The target is a ribosomal protein eL8/eL30/eS12/Gadd45 domain-containing protein.

Target sequence: MAPQKKTKKDANSINSKLALVMKSGKVTLGYKSTLKSLRSGKAKLIIIAGNTPPLRKSELEYYSMLSKAPIHHFSGNNIELGTACGKLFRCSTMAILDAGDSDILSDQQA

Starting minibinder sequence: SPNLSKPERLRRALREMEIDFAEQEPGFRARIDDRLRGMGKSKGEREVEVDKGIAFIYNYMRRYVISQFQ

Here is the predicted structure of the unmutated complex.
Amino acid sequence: MAPQKKTKKDANSINSKLALVMKSGKVTLGYKSTLKSLRSGKAKLIIIAGNTPPLRKSELEYYSMLSKAPIHHFSGNNIELGTACGKLFRCSTMAILDAGDSDILSDQQA
Amino acid sequence: SPNLSKPERLRRALREMEIDFAEQEPGFRARIDDRLRGMGKSKGEREVEVDKGIAFIYNYMRRYVISQFQ
Repeated sequence: MAPQKKTKKDANSINSKLALVMKSGKVTLGYKSTLKSLRSGKAKLIIIAGNTPPLRKSELEYYSMLSKAPIHHFSGNNIELGTACGKLFRCSTMAILDAGDSDILSDQQA
Repeated sequence: SPNLSKPERLRRALREMEIDFAEQEPGFRARIDDRLRGMGKSKGEREVEVDKGIAFIYNYMRRYVISQFQ
């Protein structure tokens, strides 16, 4: 099964791109606001912390399929994701609404 | 029990998943219905699609739980 997912490559690329989104783009943080952004069609990418309960992941996968907004499964926990967004609070679920100067959306389009 | 075999741990995990899913299912249904209503779906269409969405969520979760024991 999956080994510990804290690779240097993933941490460097996604954290750096996310920092640029925070500076130049637009996000929404939190499960409820993320669902609202999916309903309105504004969400371009969903990011889910690694320690998110499996049922929550399953539901978000369903919405991702319907809205065609891909999911990035962040390798770190909700503390690490919050820190990557420059926040002093945990973040389990978030959406990128506008990537700004970041190419984060291009890398997630595999 | 801390001495459960791997098959016994899987059965326990699946039972726990079923309980958790049953507790959260009404919420899943309401949120799926809300989204479909926002998309302009009729009541009959929503009933069908809510059931499909619930099945998707259940099956994804079940596969995930099973994969933890392989």

All structures and binding effects here are computed predictions, not measurements.

## Variant 1

Q: Is the binder mutation R31->E expected to enhance or reduce affinity?

A: It is expected to reduce it greatly. Binder R31, on helix 1, hydrogen-bonds to target Y31 and forms a salt bridge with target E59. Glutamate yields no reliable bound structure, plausibly because it repels E59. The starting design remains the template, the best design so far, on which each variant is built.

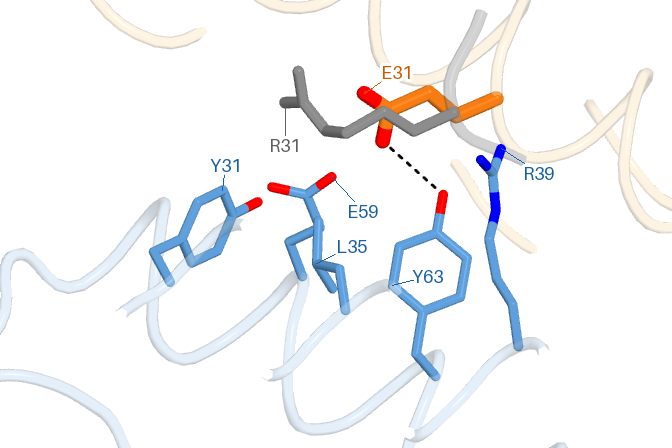
R31->E, with the old side chain gray, the new one orange and target residues, including Y31 and E59, blue. Each close-up shows one of several predicted models, with close polar atoms joined by dashes; only those that persist from model to model count as bonds in the text.

## Variant 2

Q: Is the G53->I version predicted to bind better than the template?

A: No, it is predicted to be a far poorer binder. Binder G53, on helix 2, only grazes target Y62. The variant cannot be placed reliably, which suggests there is little room for a branched side chain.

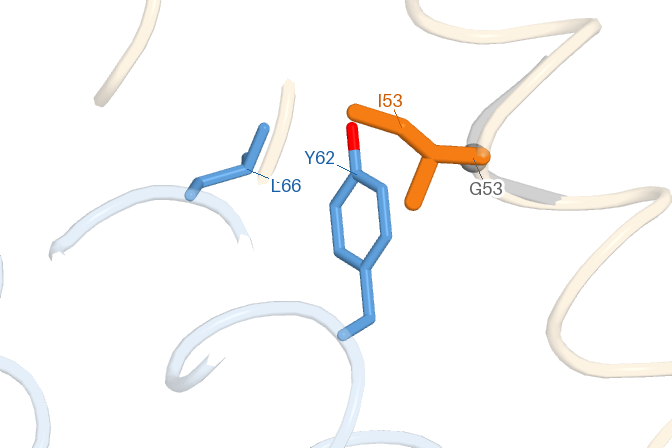
G53->I overlaid on the template's pose, beside target Y62 and L66.

## Variant 3

Q: Does G53->D make a better or a worse binder in the model?

A: A much worse one, by prediction, again with an uncertain binding mode. Since both nonpolar and charged replacements fail, glycine's small size probably matters beside target Y62.

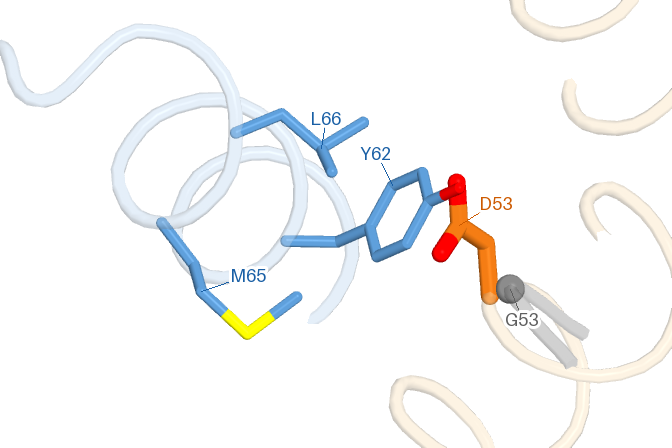
G53->D overlaid on the template's pose, beside target Y62, M65 and L66.

## Variant 4

Q: What does D20->F do to predicted affinity?

A: It lowers it. Binder D20, on helix 1, rests against target L55. Phenylalanine might seem a natural partner for leucine, but the variant has no dependable pose, and the contacts do not explain the loss.

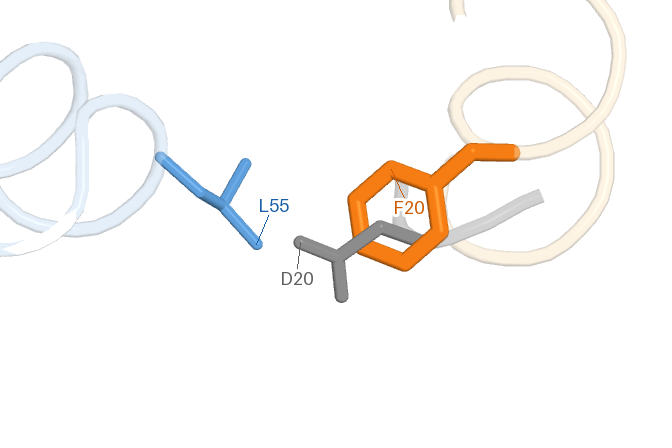
D20->F beside target L55.

## Variant 5

Q: Say we introduce I32->A/I57->L. Is the prediction a gain, a loss or no real change in binding?

A: A loss. Binder I32, on helix 1, meets target Y62, while binder I57, on helix 2, lies against target S58, E59 and Y62. Shortening one and reshaping the other may loosen the fit around that tyrosine. The new contacts are uncertain, and neither mutation can be blamed alone.

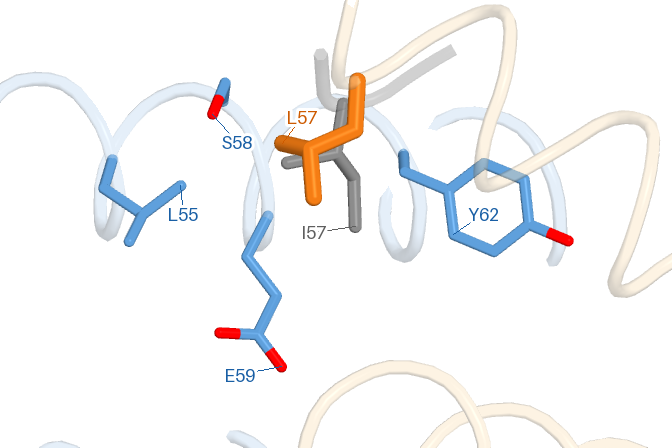
I57->L with target L55, S58, E59 and Y62.

## Variant 6

Q: Is F56->M likely to hurt the interaction?

A: Yes, it is predicted to hurt it. Binder F56, on helix 2, spreads across target E61, Y62 and M65. Methionine leaves the pose in doubt. Although also hydrophobic, its flexible chain probably cannot replace the broad, rigid ring.

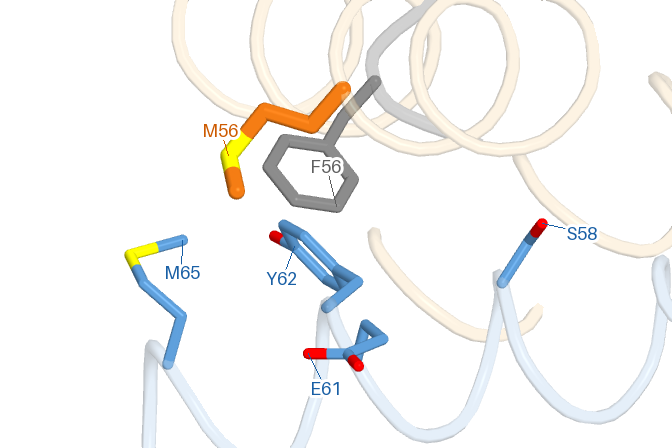
F56->M with target E61, Y62 and M65.

## Variant 7

Q: Is R31->D expected to be affinity-enhancing or affinity-reducing?

A: It is expected to be strongly reducing. The template's links from R31 to target Y31 and E59 give way to an ill-defined complex. Aspartate behaves like glutamate here, supporting the inference that negative charge is unwelcome opposite E59.

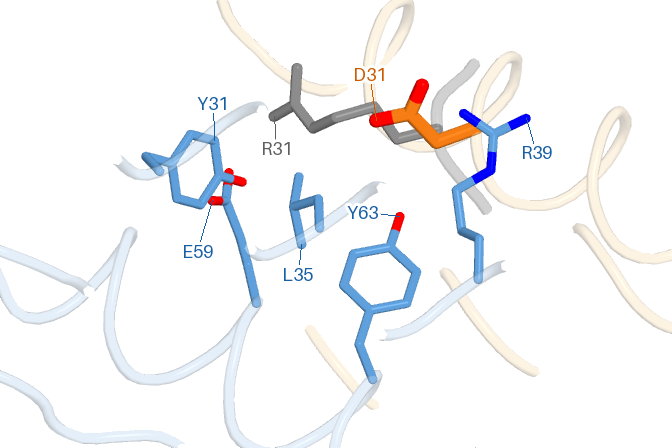
R31->D with target Y31, E59 and Y63.

## Variant 8

Q: Is the D34->Y version modelled as a better binder than the template?

A: No, as a poorer one. Binder D34, on helix 1, forms a salt bridge with target R39. Neutral tyrosine cannot keep that charge pair, which may explain the decline, though no trustworthy pose shows where it sits.

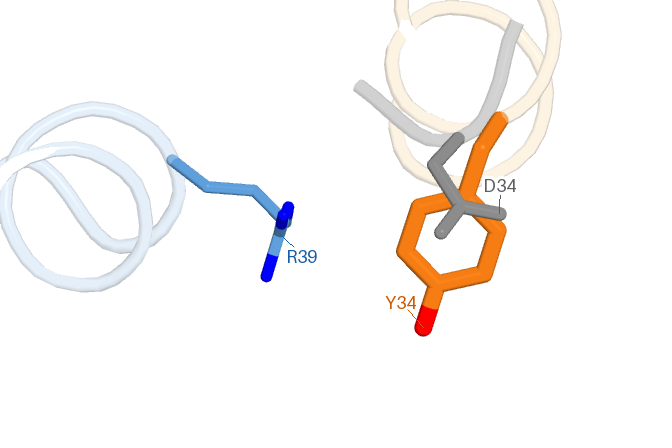
D34->Y beside target R39.

## Variant 9

Q: Is F21->V predicted to make this a better or a worse binder?

A: A far better one. Binder F21, on helix 1, presses against target L55, whereas valine hardly reaches it. Elsewhere, binder R31 and R35 gain contact with target Y63, and binder E49 gains a backbone hydrogen bond with target Y62. Binder D20, I57 and Y60 lose contact with target L55, Y62 and E61, respectively. Removing the bulky ring may let the helices settle more favorably. This variant becomes the template.

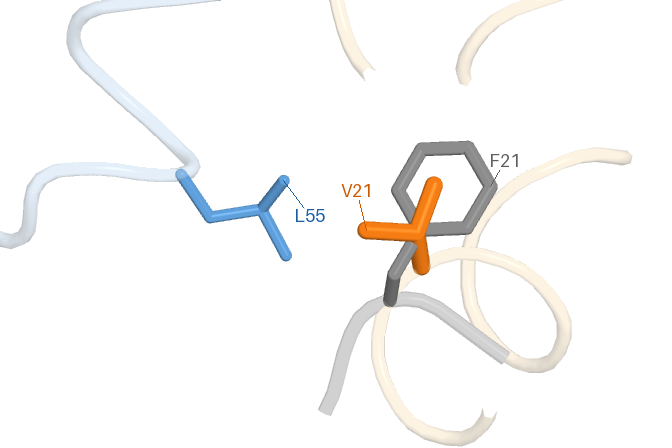
F21->V beside target L55.

## Variant 10

Q: What does E49->L do to computed affinity?

A: It leaves it about unchanged. On binder helix 2, leucine keeps the backbone hydrogen bond with target Y62, so glutamate's charge seems dispensable. Other shifts may cancel out: binder M39 reaches target L66, for example, while binder R31 leaves target Y63. The template keeps E49.

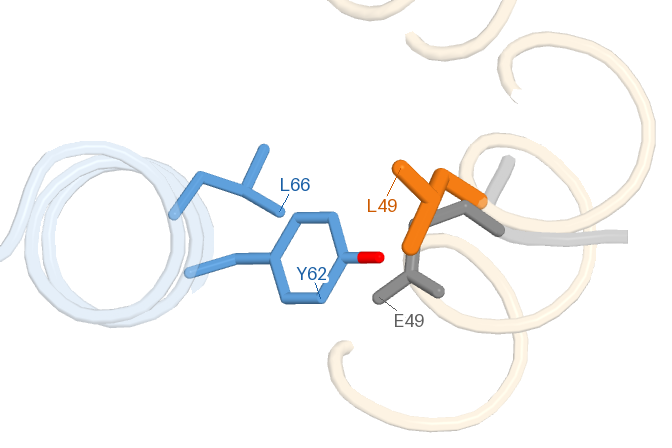
E49->L with target Y62 and L66.

## Variant 11

Q: Suppose we build in R31->H/Y60->H. Gain, loss or no real change in binding?

A: A large predicted loss. Binder H31 touches target L35 and Y63 but lacks arginine's salt bridge to target E59. Binder Y60 covers target P54, K57 and S58, whereas H60 keeps only S58, adding a hydrogen bond to it. Losing the salt bridge fits the earlier R31 results, but either mutation could contribute.

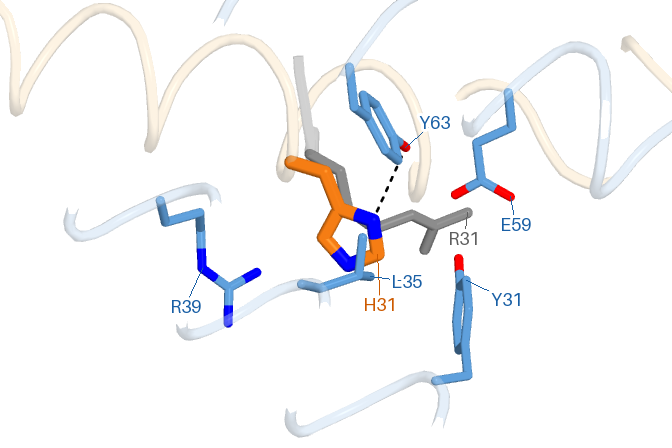
R31->H with target L35, E59 and Y63.

## Variant 12

Q: Is D34->Y/M61->L likely to harm the interaction?

A: Yes, the predicted harm is large. Binder Y34 still touches target R39, but without aspartate's salt bridge. On helix 2, binder L61 keeps methionine's contacts with target P54 and L55 and adds S58, so more contact need not mean a better design. D34->Y is unfavorable alone on the earlier template, while M61->L's share is unknown.

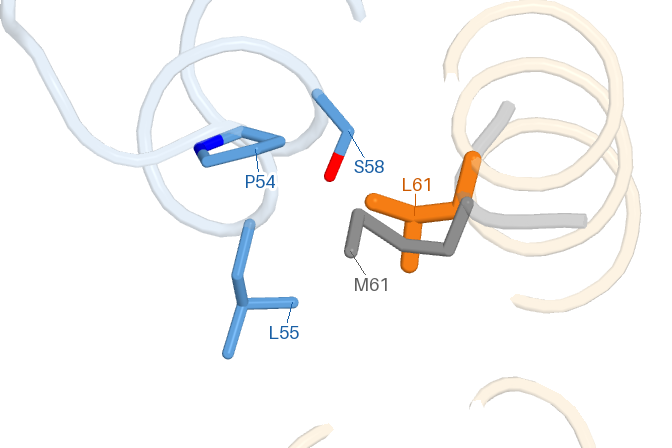
M61->L with target P54, L55 and S58.

## Variant 13

Q: Should we expect R35->F to enhance or reduce affinity?

A: It is expected to enhance it. Binder R35, on helix 1, hydrogen-bonds to target S67 and the backbone of target L38 and R39, and touches target R39 and Y63. Phenylalanine instead nestles among target L38, R39, Y63 and L66. Binder I32 now reaches target Y63, and binder M39 meets target R39 and L66. Nonpolar packing apparently outweighs the lost polar links, including binder D34's salt bridge. This variant becomes the template.

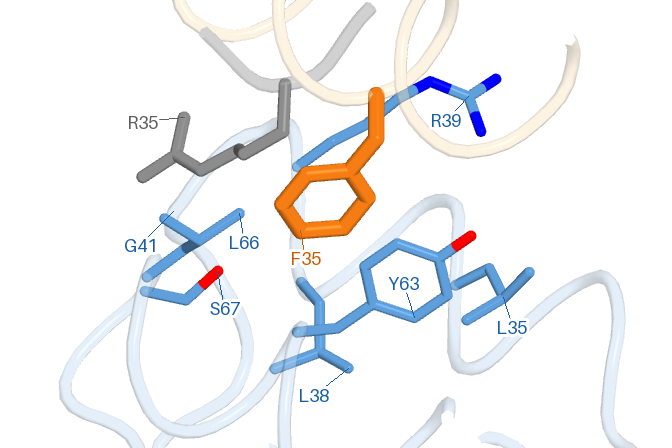
R35->F with target L38, R39, Y63, L66 and S67.

## Variant 14

Q: Is the Q24->M/M39->K version predicted to outperform the template?

A: No, it is predicted to bind far more poorly. On helix 1, binder Q24 just brushes target L55, and binder M39 lies against target R39 and L66. The variant's placement is unresolved. Lysine may be repelled by target R39, though its effect cannot be separated from that of Q24->M.

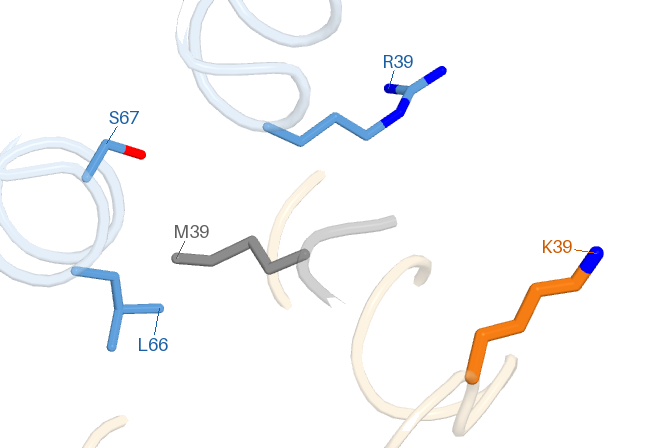
M39->K overlaid on the template's pose, beside target R39, L66 and S67.

## Variant 15

Q: Does I32->V give a better or a worse binder?

A: Neither; predicted binding stays comparable. Binder I32 sits against target Y62 and Y63, which the shorter valine only skims. Close packing here seems not to be essential. The template keeps I32.

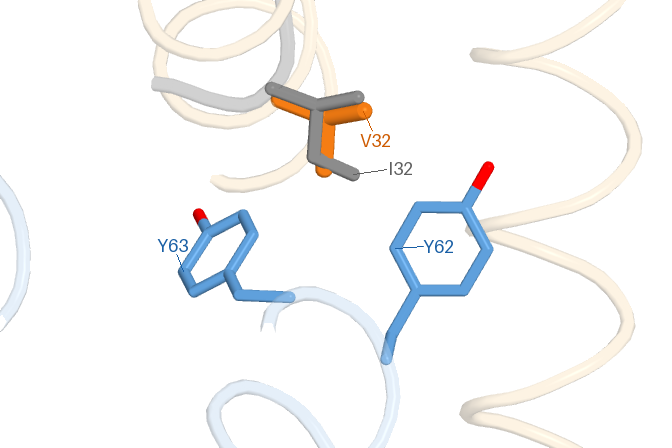
I32->V with target Y62 and Y63.

## Variant 16

Q: How does M39->R affect modelled affinity?

A: It lowers it sharply. Binder M39 offers an uncharged chain to target R39 and L66, while arginine gives no credible bound arrangement. As with lysine, a positive charge probably suits neither the target's arginine nor its leucine.

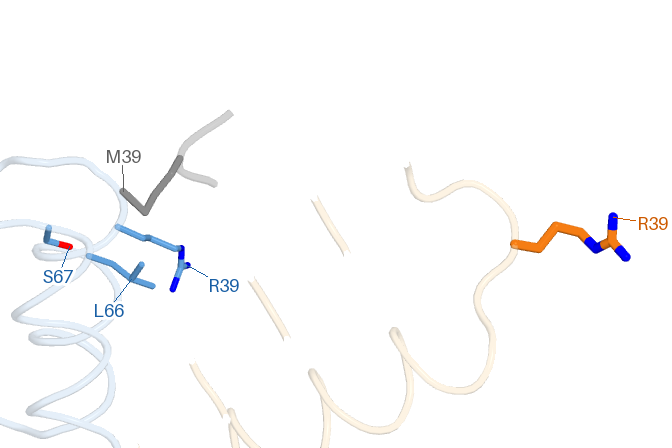
M39->R overlaid on the template's pose, beside target R39, L66 and S67.

## Variant 17

Q: Say we make I32->L. Gain, loss or no real change in binding?

A: No real change is predicted. Like isoleucine, leucine contacts target Y62 and Y63, while binder E49 trades its backbone hydrogen bond with Y62 for simple packing. The position appears to accept various medium-sized aliphatic residues. The template stays as it is.

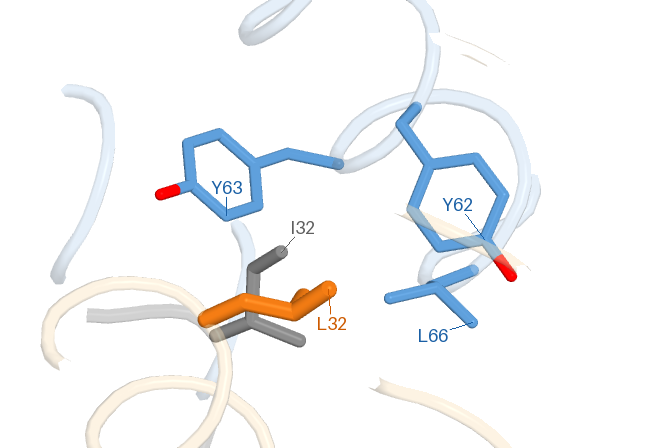
I32->L with target Y62, Y63 and L66.

## Variant 18

Q: Is F28->L/F35->I likely to hurt the interaction?

A: No, it is predicted to help. On helix 1, binder L28 keeps the ring's contact with target E59 but loses L55. Binder I35 keeps target Y63 and gives up L38, R39 and L66. Meanwhile, binder R31 regains its hydrogen bond to target Y31, binder Q24 returns to target L55, and binder M39 leaves target R39. Smaller side chains may let the helix seat better, but neither mutation earns the credit alone. Both are kept.

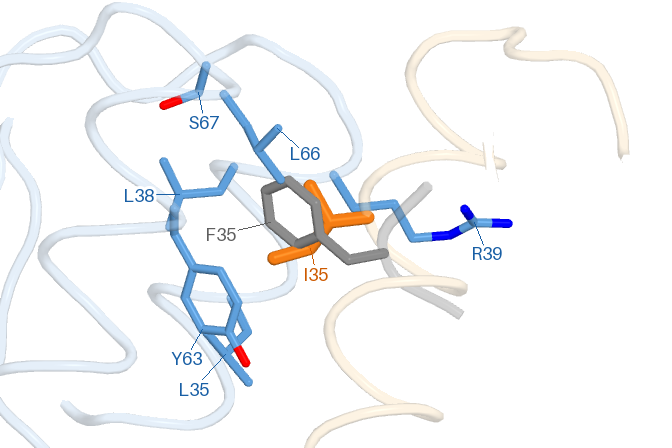
F35->I with target L38, R39, Y63 and L66.

## The resulting design

Variant 18 is the best overall. It differs from the start by F21->V/F28->L/R35->I, is predicted to bind far better, and has a confidently modelled interface.

Final sequence: SPNLSKPERLRRALREMEIDVAEQEPGLRARIDDILRGMGKSKGEREVEVDKGIAFIYNYMRRYVISQFQ

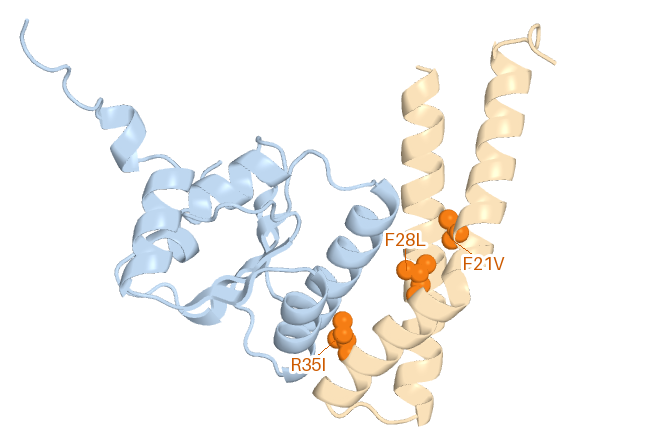
The whole final complex, with the target pale blue, the binder pale orange and side chains that differ from the start as orange spheres.

## What this target wants

On binder helix 1, the predictions favor arginine at 31, facing target Y31 and E59, and aspartate over tyrosine at 34, facing target R39. They favor nonpolar residues at binder 32, 35 and 39, along target Y62, Y63 and L66. Moderate size serves well: valine beats phenylalanine at 21, and binder L28 with I35 beats a pair of phenylalanines.

On binder helix 2, they favor glycine at 53 and phenylalanine at 56, beside target Y62. Binder I57, Y60, M61 and Y64 line the target stretch from P54 to E59, although no variant tests them individually.

The predictions argue against acidic residues at binder 31, basic residues at 39, anything as large as aspartate or isoleucine at 53, and phenylalanine at 20 or 21.